# Side-chain swaps in a minibinder against MarR

The target is the bacterial multiple antibiotic resistance protein MarR.

Target sequence: MQALSDLIIEFYEKLSSWEVSVVTESGLTLPQMHTIEILGGNNLIKMKDLATKMGITTGTLTVMIDNLEKRGLVERVPNPNDRRSYVIRLTDAGFEHYAQHSAFHLNLVRDCTAEFTPEDVEKFSALLKEFVRHI

Starting binder sequence: SKEAEEYKRLLEEALAKKLARAEELEAEIEAVKAAGDIDEEKLKKLEAKYMIVFMLIARVINRLMNVAAGLPPPPKKNGKYPLEDLTEEGFQNQ

Folding the sequences together gives this model.
């Protein structure tokens, strides 16, 4: 059990280091990329709901959204279900960052599992899913 | 709306073409990599084209997501939806 614990810590440390490197090369900060990741999975979201998903205040989120909007990666648009309010979406450029980052993650997983059989990948995925569910 | 459905159909057609183009480039890249003496200049050109097509696929998907979420299509220009920025040539002219 100690060996598995050590492997999990090593995995986290290596993945985190890789993430920093990839995001920094994209010219974004980790919070900016995290915001883009949530927006890629949650199209047309209100500021309050986005802040809740990120675990931050709406004031803090507003500063981050202003910076991303200045960079042309996000925009505020009228809410199609309530035209008196605004929602946040990724621009084409912002979604391109999201898609490229997702592809980097997929390529890493493919490289790390290149020697795995399809059965091994399926088994590893099932065990990892159960492990993550308890965190 | 009829406008949203027409725009969606055009985007779906563009997506299908881009996916087919990406598959073609993937096969060409794999063929170059499988050669005993890799043509690096050809590989570099193919990878650049693939990156452009990948970014165009992302652009089309984002626009399809906007339509599904209820955003209106862009205004037509000369009776046609502006789709020129969904081509490899149009991407490079930005």
């Amino acid at each position: 059990m100690q060996a598995l614990s050590d492997l999990i810590i090593e995995f986290y440390e290596k993945l985190s280091s890789w993430e920093v490197s990839v995001v920094t090369e994209s010219g974004l900060t980790l919070p900016q990329m995290h915001t883009i990741e949530i927006l890629g999975g949650n199209n047309l979201i209100k500021m309050k709901d986005l802040a809740t998903k990120m675990g931050i205040t709406t004031g803090t989120l507003t500063v981050m959204i202003d910076n991303l909007e200045k960079r042309g990666l996000v925009e505020r648009v009228p809410n199609p279900n309530d035209r008196r309010s605004y929602v946040i979406r990724l621009t084409d450029a912002g979604f391109e960052h999201y898609a490229q980052h997702s592809a980097f993650h997929l390529n890493l997983v493919r490289d790390c599992t290149a020697e795995f059989t399809p059965e091994d990948v399926e088994k590893f995925s099932a065990l990892l899913k159960e492990f993550v569910r308890h965190i | 709306s009829k406008e949203a459905e027409e725009y969606k159909r055009l985007l779906e057609e563009a997506l299908a073409k881009k996916l087919a183009r990406a598959e073609e480039l993937e096969a060409e890249i794999e063929a170059v990599k499988a050669a005993g003496d890799i043509d690096e200049e050809k590989l570099k050109k193919l990878e650049a084209k693939y990156m452009i097509v990948f970014m165009l696929i992302a652009r089309v998907i984002n626009r399809l997501m906007n339509v599904a979420a209820g955003l209106p299509p862009p205004p037509k220009k000369n009776g046609k939806y502006p789709l020129e920025d969904l081509t490899e040539e149009g991407f490079q002219n930005q």

All the structures and binding effects described here come from calculation, and none has been measured.

## Trial 1: F54L

Swapping F54L, in the binder's second helix, is predicted to be harmful. In the starting design, the ring of Phe54 lies against Ala99, Gln100 and Ala103 on a target helix. With leucine, the binder cannot be placed reliably, so there are no new contacts to inspect. Alanines offer a shallow surface, which a broad ring probably covers better than a branched side chain.

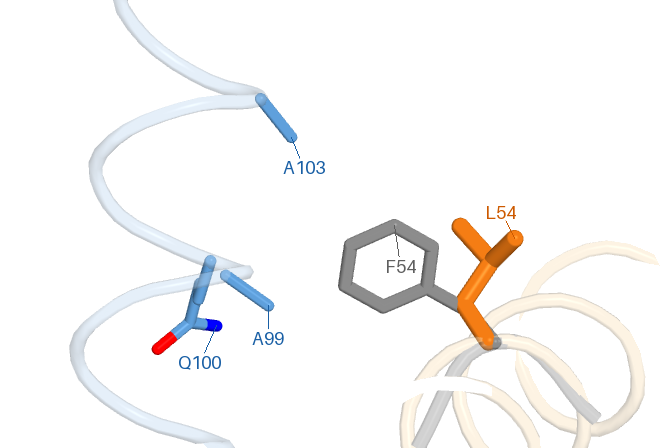
F54L beside target Ala99, Gln100 and Ala103, with the old side chain in gray, the new one in orange and target residues in blue. Dashes in these pictures mark polar contacts in a single prediction; the text counts only contacts that most of the models share.

## Trial 2: R63I

With R63I, computed binding goes down sharply. The binder's Arg63, farther along the same helix, forms a salt bridge with target Asp92. Isoleucine is short, nonpolar and unable to pair with a carboxylate. The variant's position on the target is uncertain, but leaving that acid without this partner is a plausible cost.

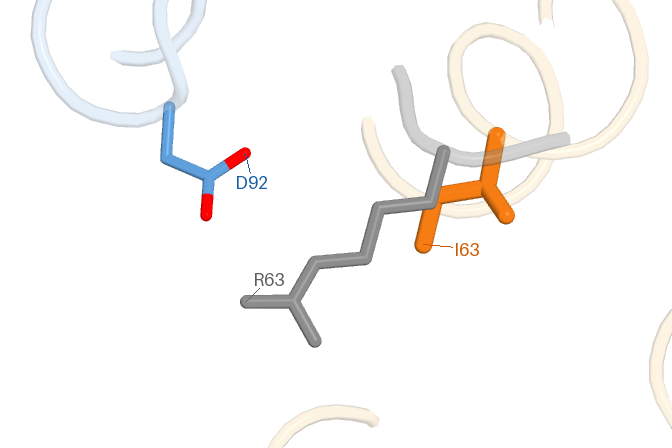
R63I shown with target Asp92.

## Trial 3: A69V

The A69V swap is predicted to be harmless, but brings no advantage and is not kept. The binder's Ala69 rests against Leu44 in a target loop, and valine does the same. Nearby, binder Asn66 picks up a hydrogen bond to target Arg89. Either small hydrophobic side chain seems sufficient here.

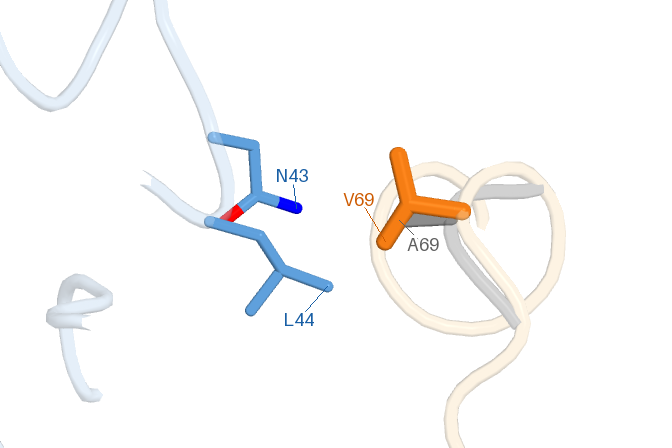
A69V next to target Asn43 and Leu44.

## Trial 4: R59N

R59N ranks far lower than the starting design. The binder's Arg59 lies against target Asp92 and makes a salt bridge with target Glu96, spanning an acidic turn of helix. Asparagine has neither the reach nor the charge to reproduce that arrangement, which may be why no dependable model of the complex emerges.

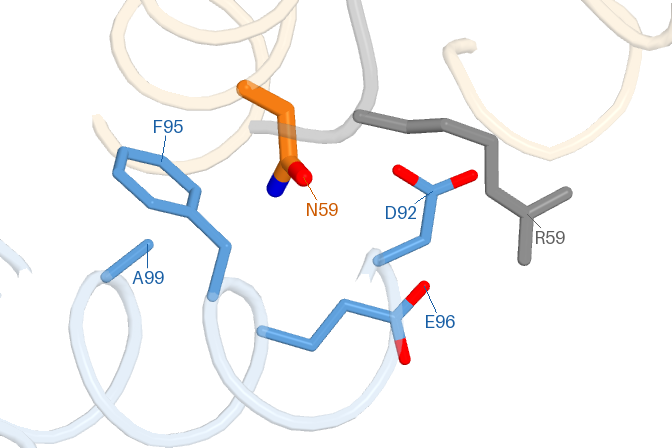
R59N among target Asp92, Phe95, Glu96 and Ala99.

## Trial 5: R59Q

The calculation strongly disfavors R59Q. Glutamine is a methylene longer than asparagine, yet the binder's placement is again unresolved. A neutral amide can donate hydrogen bonds but cannot replace the salt bridge to target Glu96. The likely requirement is arginine's positive charge, perhaps together with its full length.

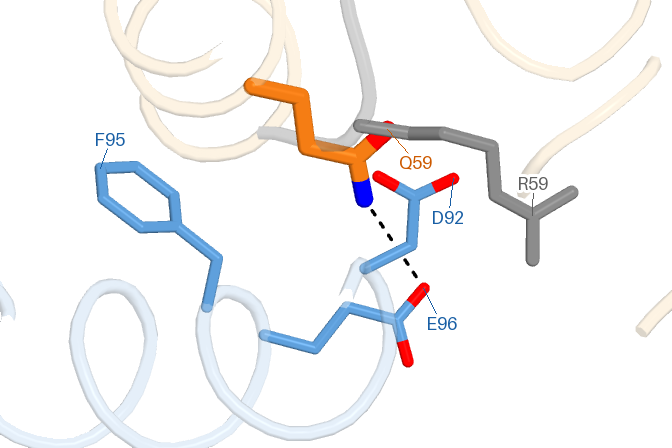
R59Q with target Asp92, Phe95 and Glu96.

## Trial 6: F54Y

On swapping F54Y, the modelled interaction gets weaker. Tyrosine retains the ring that meets target Ala99, Gln100 and Ala103, adding only a hydroxyl, so an aromatic ring alone is apparently no guarantee. The hydroxyl might crowd the site or be costly to strip of water, but the structure is too uncertain to tell.

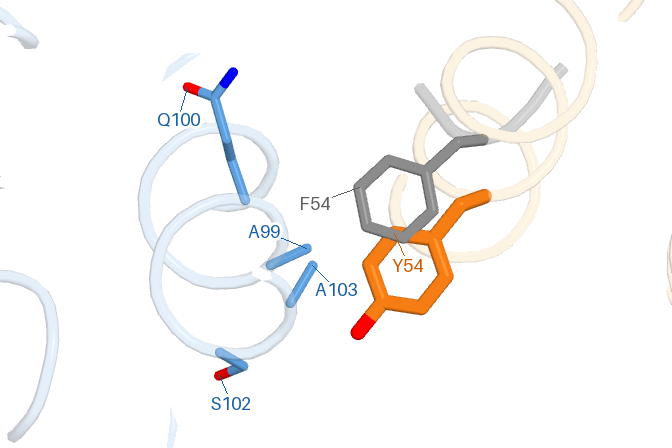
F54Y alongside target Ala99, Gln100, Ser102 and Ala103.

## Trial 7: F54Q

Computed binding goes down with F54Q. A flexible, polar amide replaces the ring that covered target Ala99 and Ala103, whose methyl groups offer it no hydrogen bonds. No trustworthy bound arrangement is found. Taken with leucine and tyrosine, this suggests that the patch prefers a side chain that is both flat and wholly nonpolar.

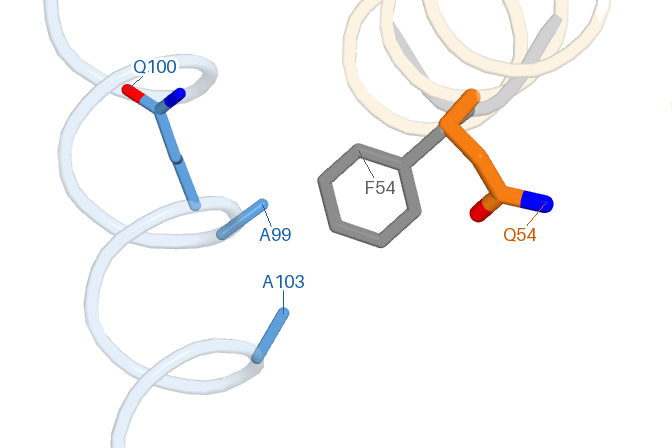
F54Q with target Ala99, Gln100 and Ala103.

## Trial 8: N66L

N66L is disfavored by the calculation. The binder's Asn66 only grazes target Asn43 and Arg89, whereas leucine settles against target Leu44 and Arg89. Leu71, in a binder loop, also gains contact with target Val77. However, binder Asn62 loses its hydrogen bond to target Asp92. Extra bulk at position 66 may disturb the polar contacts one turn away, costing more than the new packing returns.

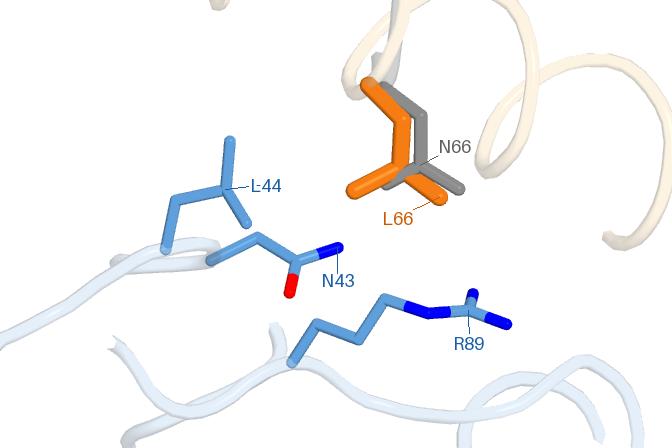
N66L near target Asn43, Leu44 and Arg89.

## Trial 9: N62W

The N62W variant ranks lower. The binder's Asn62 hydrogen-bonds to the target backbone at Leu90 and Thr91, bonds to target Asp92 and leans on target Phe95. Tryptophan is probably too large, and too limited in hydrogen bonding, to take over that role, although the model does not establish where this variant sits.

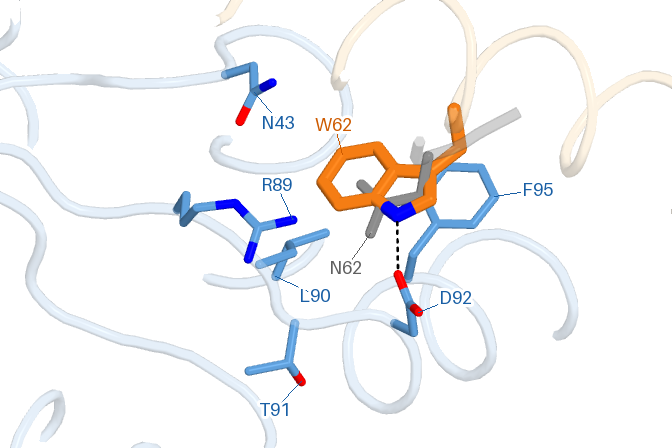
N62W among target Asn43, Arg89, Leu90, Thr91, Asp92 and Phe95.

## Trial 10: N62H

N62H leaves computed binding essentially unchanged, so the starting sequence remains the best design so far. Histidine preserves the hydrogen bonds to the target's Leu90 backbone and Asp92, along with the contact with target Phe95. It touches target Thr91 without hydrogen-bonding to it, and binder Arg59 loses its packing against target Asp92. A compact polar ring appears able to do most of asparagine's job.

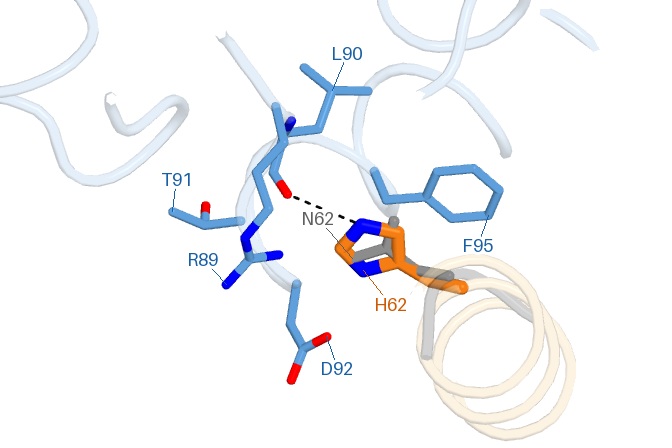
N62H with target Arg89, Leu90, Thr91, Asp92 and Phe95.

## Trial 11: M65N

Swapping M65N is predicted to be helpful, and this becomes the best design so far. The binder's Met65, also on the second helix, lies against target Asn43 and Phe95 while its backbone hydrogen-bonds to that asparagine. The new Asn65 keeps only the backbone bond. Methionine's packing is evidently dispensable, but the contacts do not explain the gain.

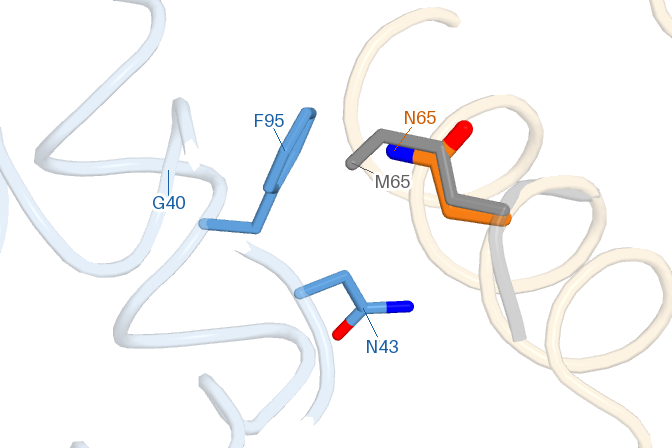
M65N beside target Gly40, Asn43 and Phe95.

## Trial 12: F54L

Made in the design carrying M65N, F54L ranks far lower. This time the complex can be interpreted: where binder Phe54 covered target Ala99, Gln100 and Ala103, leucine makes no consistent contact with the target. That supports the idea that the ring's reach and shape matter, and that hydrophobicity alone is insufficient.

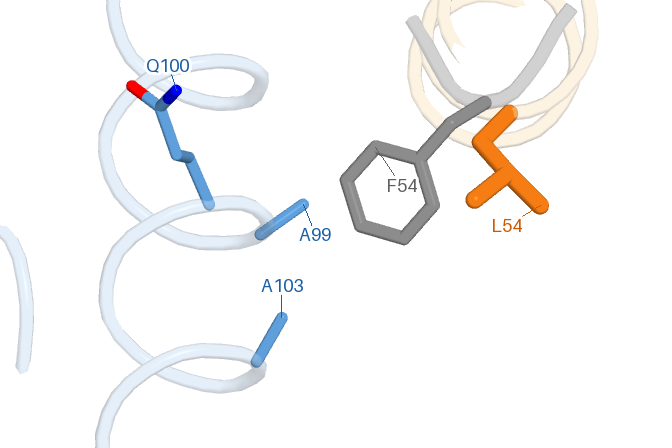
F54L shown with target Ala99, Gln100 and Ala103.

## Trial 13: N66G

With N66G, the modelled interaction gets stronger, and the swap is carried forward alongside M65N. Before the swap, binder Asn66 rests against target Arg89; glycine merely brushes that residue and target Asn43. The gains appear elsewhere. Binder Asn62 now hydrogen-bonds to target Arg89 through both backbone and side chain, and binder Leu71 reaches target Val77.

Glycine usually destabilizes a helix, but here removing the side chain may let its neighbours fit better. Since N66L also produced the Val77 contact, the hydrogen bonding of binder Asn62 is the likelier explanation.

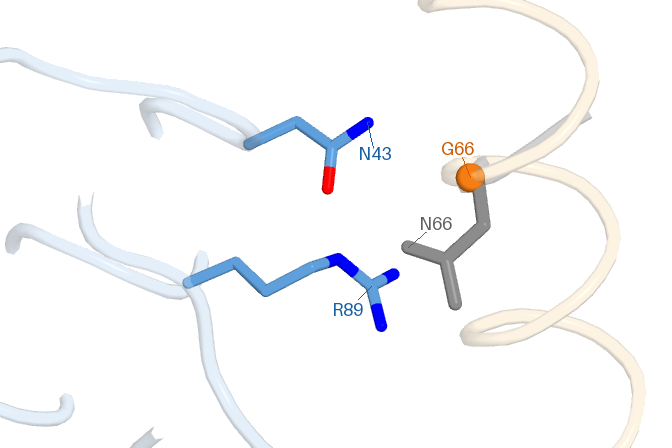
N66G next to target Asn43 and Arg89.

## Trial 14: R63H

R63H ranks lower than the best design so far. The salt bridge from binder Arg63 to target Asp92 becomes a hydrogen bond, and binder Leu71 loses touch with target Val77. Binder Asp85 no longer sits close to the like-charged target Asp92, but any relief is apparently too small to compensate. Histidine, shorter and mostly neutral, seems an incomplete substitute for arginine.

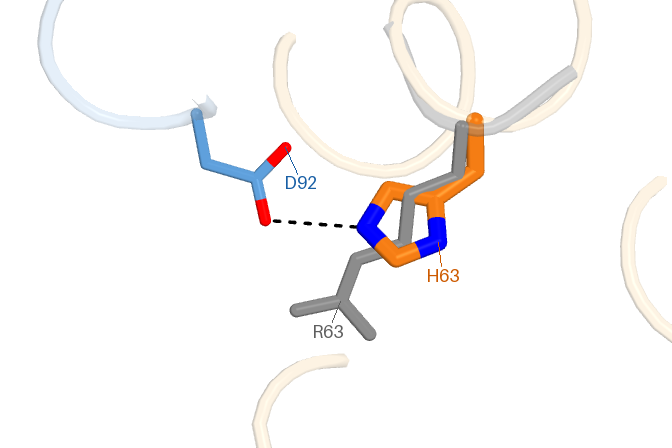
R63H beside target Asp92.

## Trial 15: N62E

The N62E swap is predicted to be very harmful. By now, binder Asn62 hydrogen-bonds along the target from Arg89 to Asp92. The glutamate variant gives no reliable complex, so the explanation rests on chemistry. A carboxylate cannot donate hydrogen bonds as asparagine and histidine can, and it would put negative charge beside target Asp92.

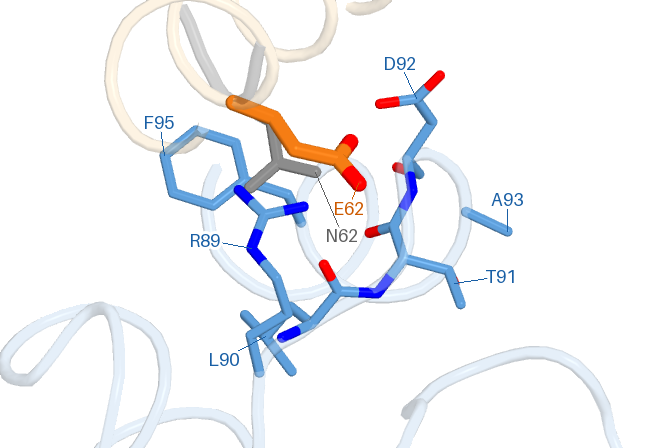
N62E laid onto the earlier design's pose, with target Arg89, Leu90, Thr91, Asp92, Ala93 and Phe95.

## Trial 16: R59D

Computed binding goes down steeply with R59D. The swap removes binder Arg59's salt bridge to target Glu96 and introduces an acid where it would face both that residue and target Asp92. Repulsion probably adds to the loss of attraction, though the calculation cannot settle on a bound geometry.

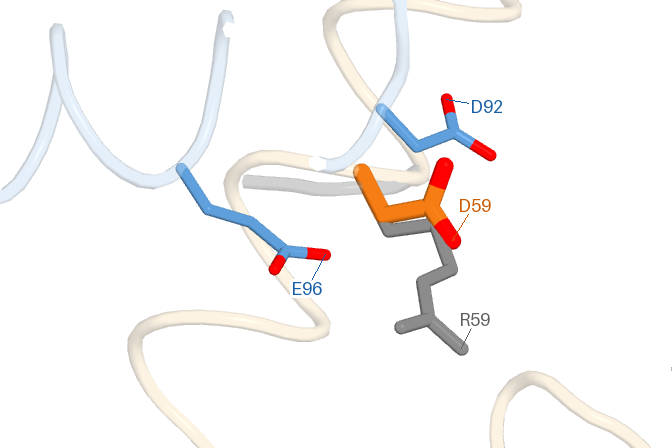
R59D superimposed on the earlier design's pose, with target Asp92 and Glu96.

## Trial 17: L56I

L56I ranks about level with the best design so far and is not adopted. Position 56 belongs to the binder's second helix, but neither leucine nor isoleucine makes lasting contact with the target. An exchange between similar hydrophobic residues outside the contact surface would be expected to matter little.

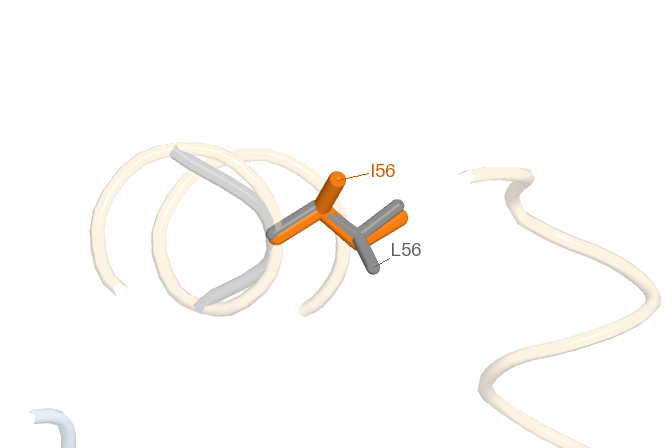
L56I on the binder, with no target residue close enough to be drawn.

## Trial 18: R59N

When R59N is made alongside M65N and N66G, the modelled interaction gets much weaker. Here the new contacts are visible: binder Asn59 touches target Asp92 and Glu96 and hydrogen-bonds to the latter. The salt bridge is gone, however, and binder Ala58 loses its contact with target Glu96. Even a neutral side chain that reaches the acid seems a poor replacement for a positive one.

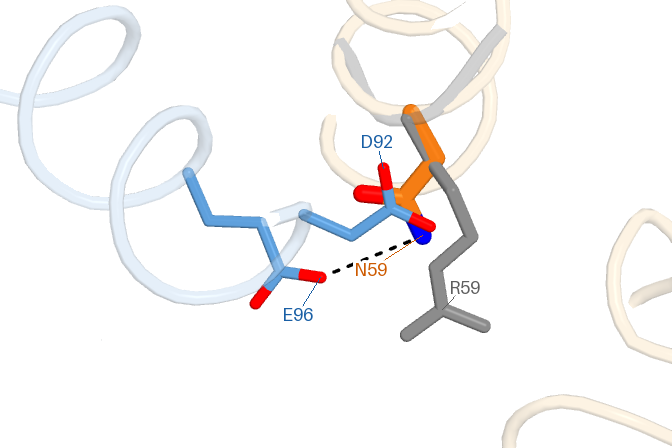
R59N with target Asp92 and Glu96.

## Trial 19: M55R

M55R is favored by the calculation and is kept. The binder's Met55 lies against target Glu96 without answering its charge. Arginine preserves that packing and adds a salt bridge, joining binder Arg59 from one helical turn away. The gain plausibly comes from keeping a long side chain while giving it a tip that complements the acid.

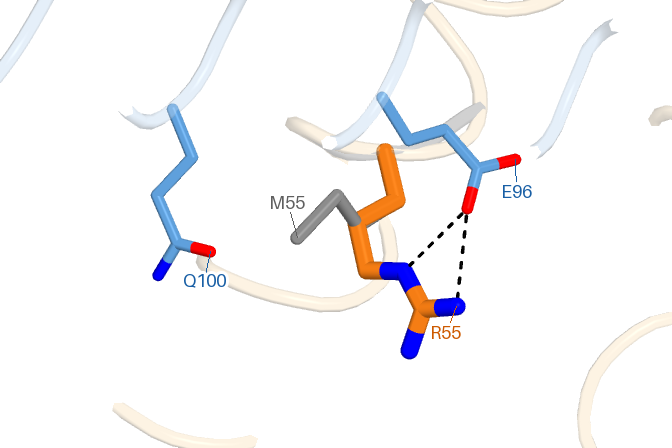
M55R beside target Glu96 and Gln100.

## The final design

The best design overall carries M65N, N66G and M55R. It ranks far higher than the starting design, and its interface is predicted with confidence.

Final binder sequence: SKEAEEYKRLLEEALAKKLARAEELEAEIEAVKAAGDIDEEKLKKLEAKYMIVFRLIARVINRLNGVAAGLPPPPKKNGKYPLEDLTEEGFQNQ

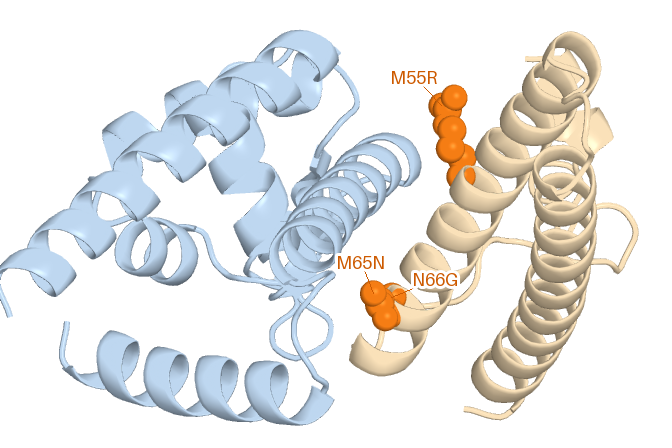
The whole final complex, with the target in pale blue, the binder in pale orange and the side chains that differ from the start as orange spheres.

## What this target wants from a binder

The predictions favor a helix that presents positive charge to target Asp92 and Glu96. Arginine suits binder positions 55, 59 and 63. Neutral amides or aspartate at 59 and isoleucine at 63 carry large predicted penalties, and histidine at 63 is also disfavored.

At binder position 54, the calculation prefers phenylalanine over leucine, tyrosine or glutamine for covering target Ala99, Gln100 and Ala103. At 62, it favors a compact hydrogen-bond donor facing the target's Arg89 to Asp92 stretch. Asparagine serves, histidine is comparable in the starting design, and tryptophan and especially glutamate are best avoided.

More packing does not always raise computed binding. Asparagine outranks methionine at binder position 65, while at 66 glycine is favored and leucine disfavored. Valine at 69 and isoleucine at 56 make no appreciable difference. Binder Ala58 and Ile61 against target Phe95, and binder Leu71 against target Leu44, Val77 and Arg89, supply further packing, though no swap tests them. Overall, the predictions favor arginines at the acidic patch, a plain aromatic ring over the alanines, and a small polar residue at binder position 62 with room around it.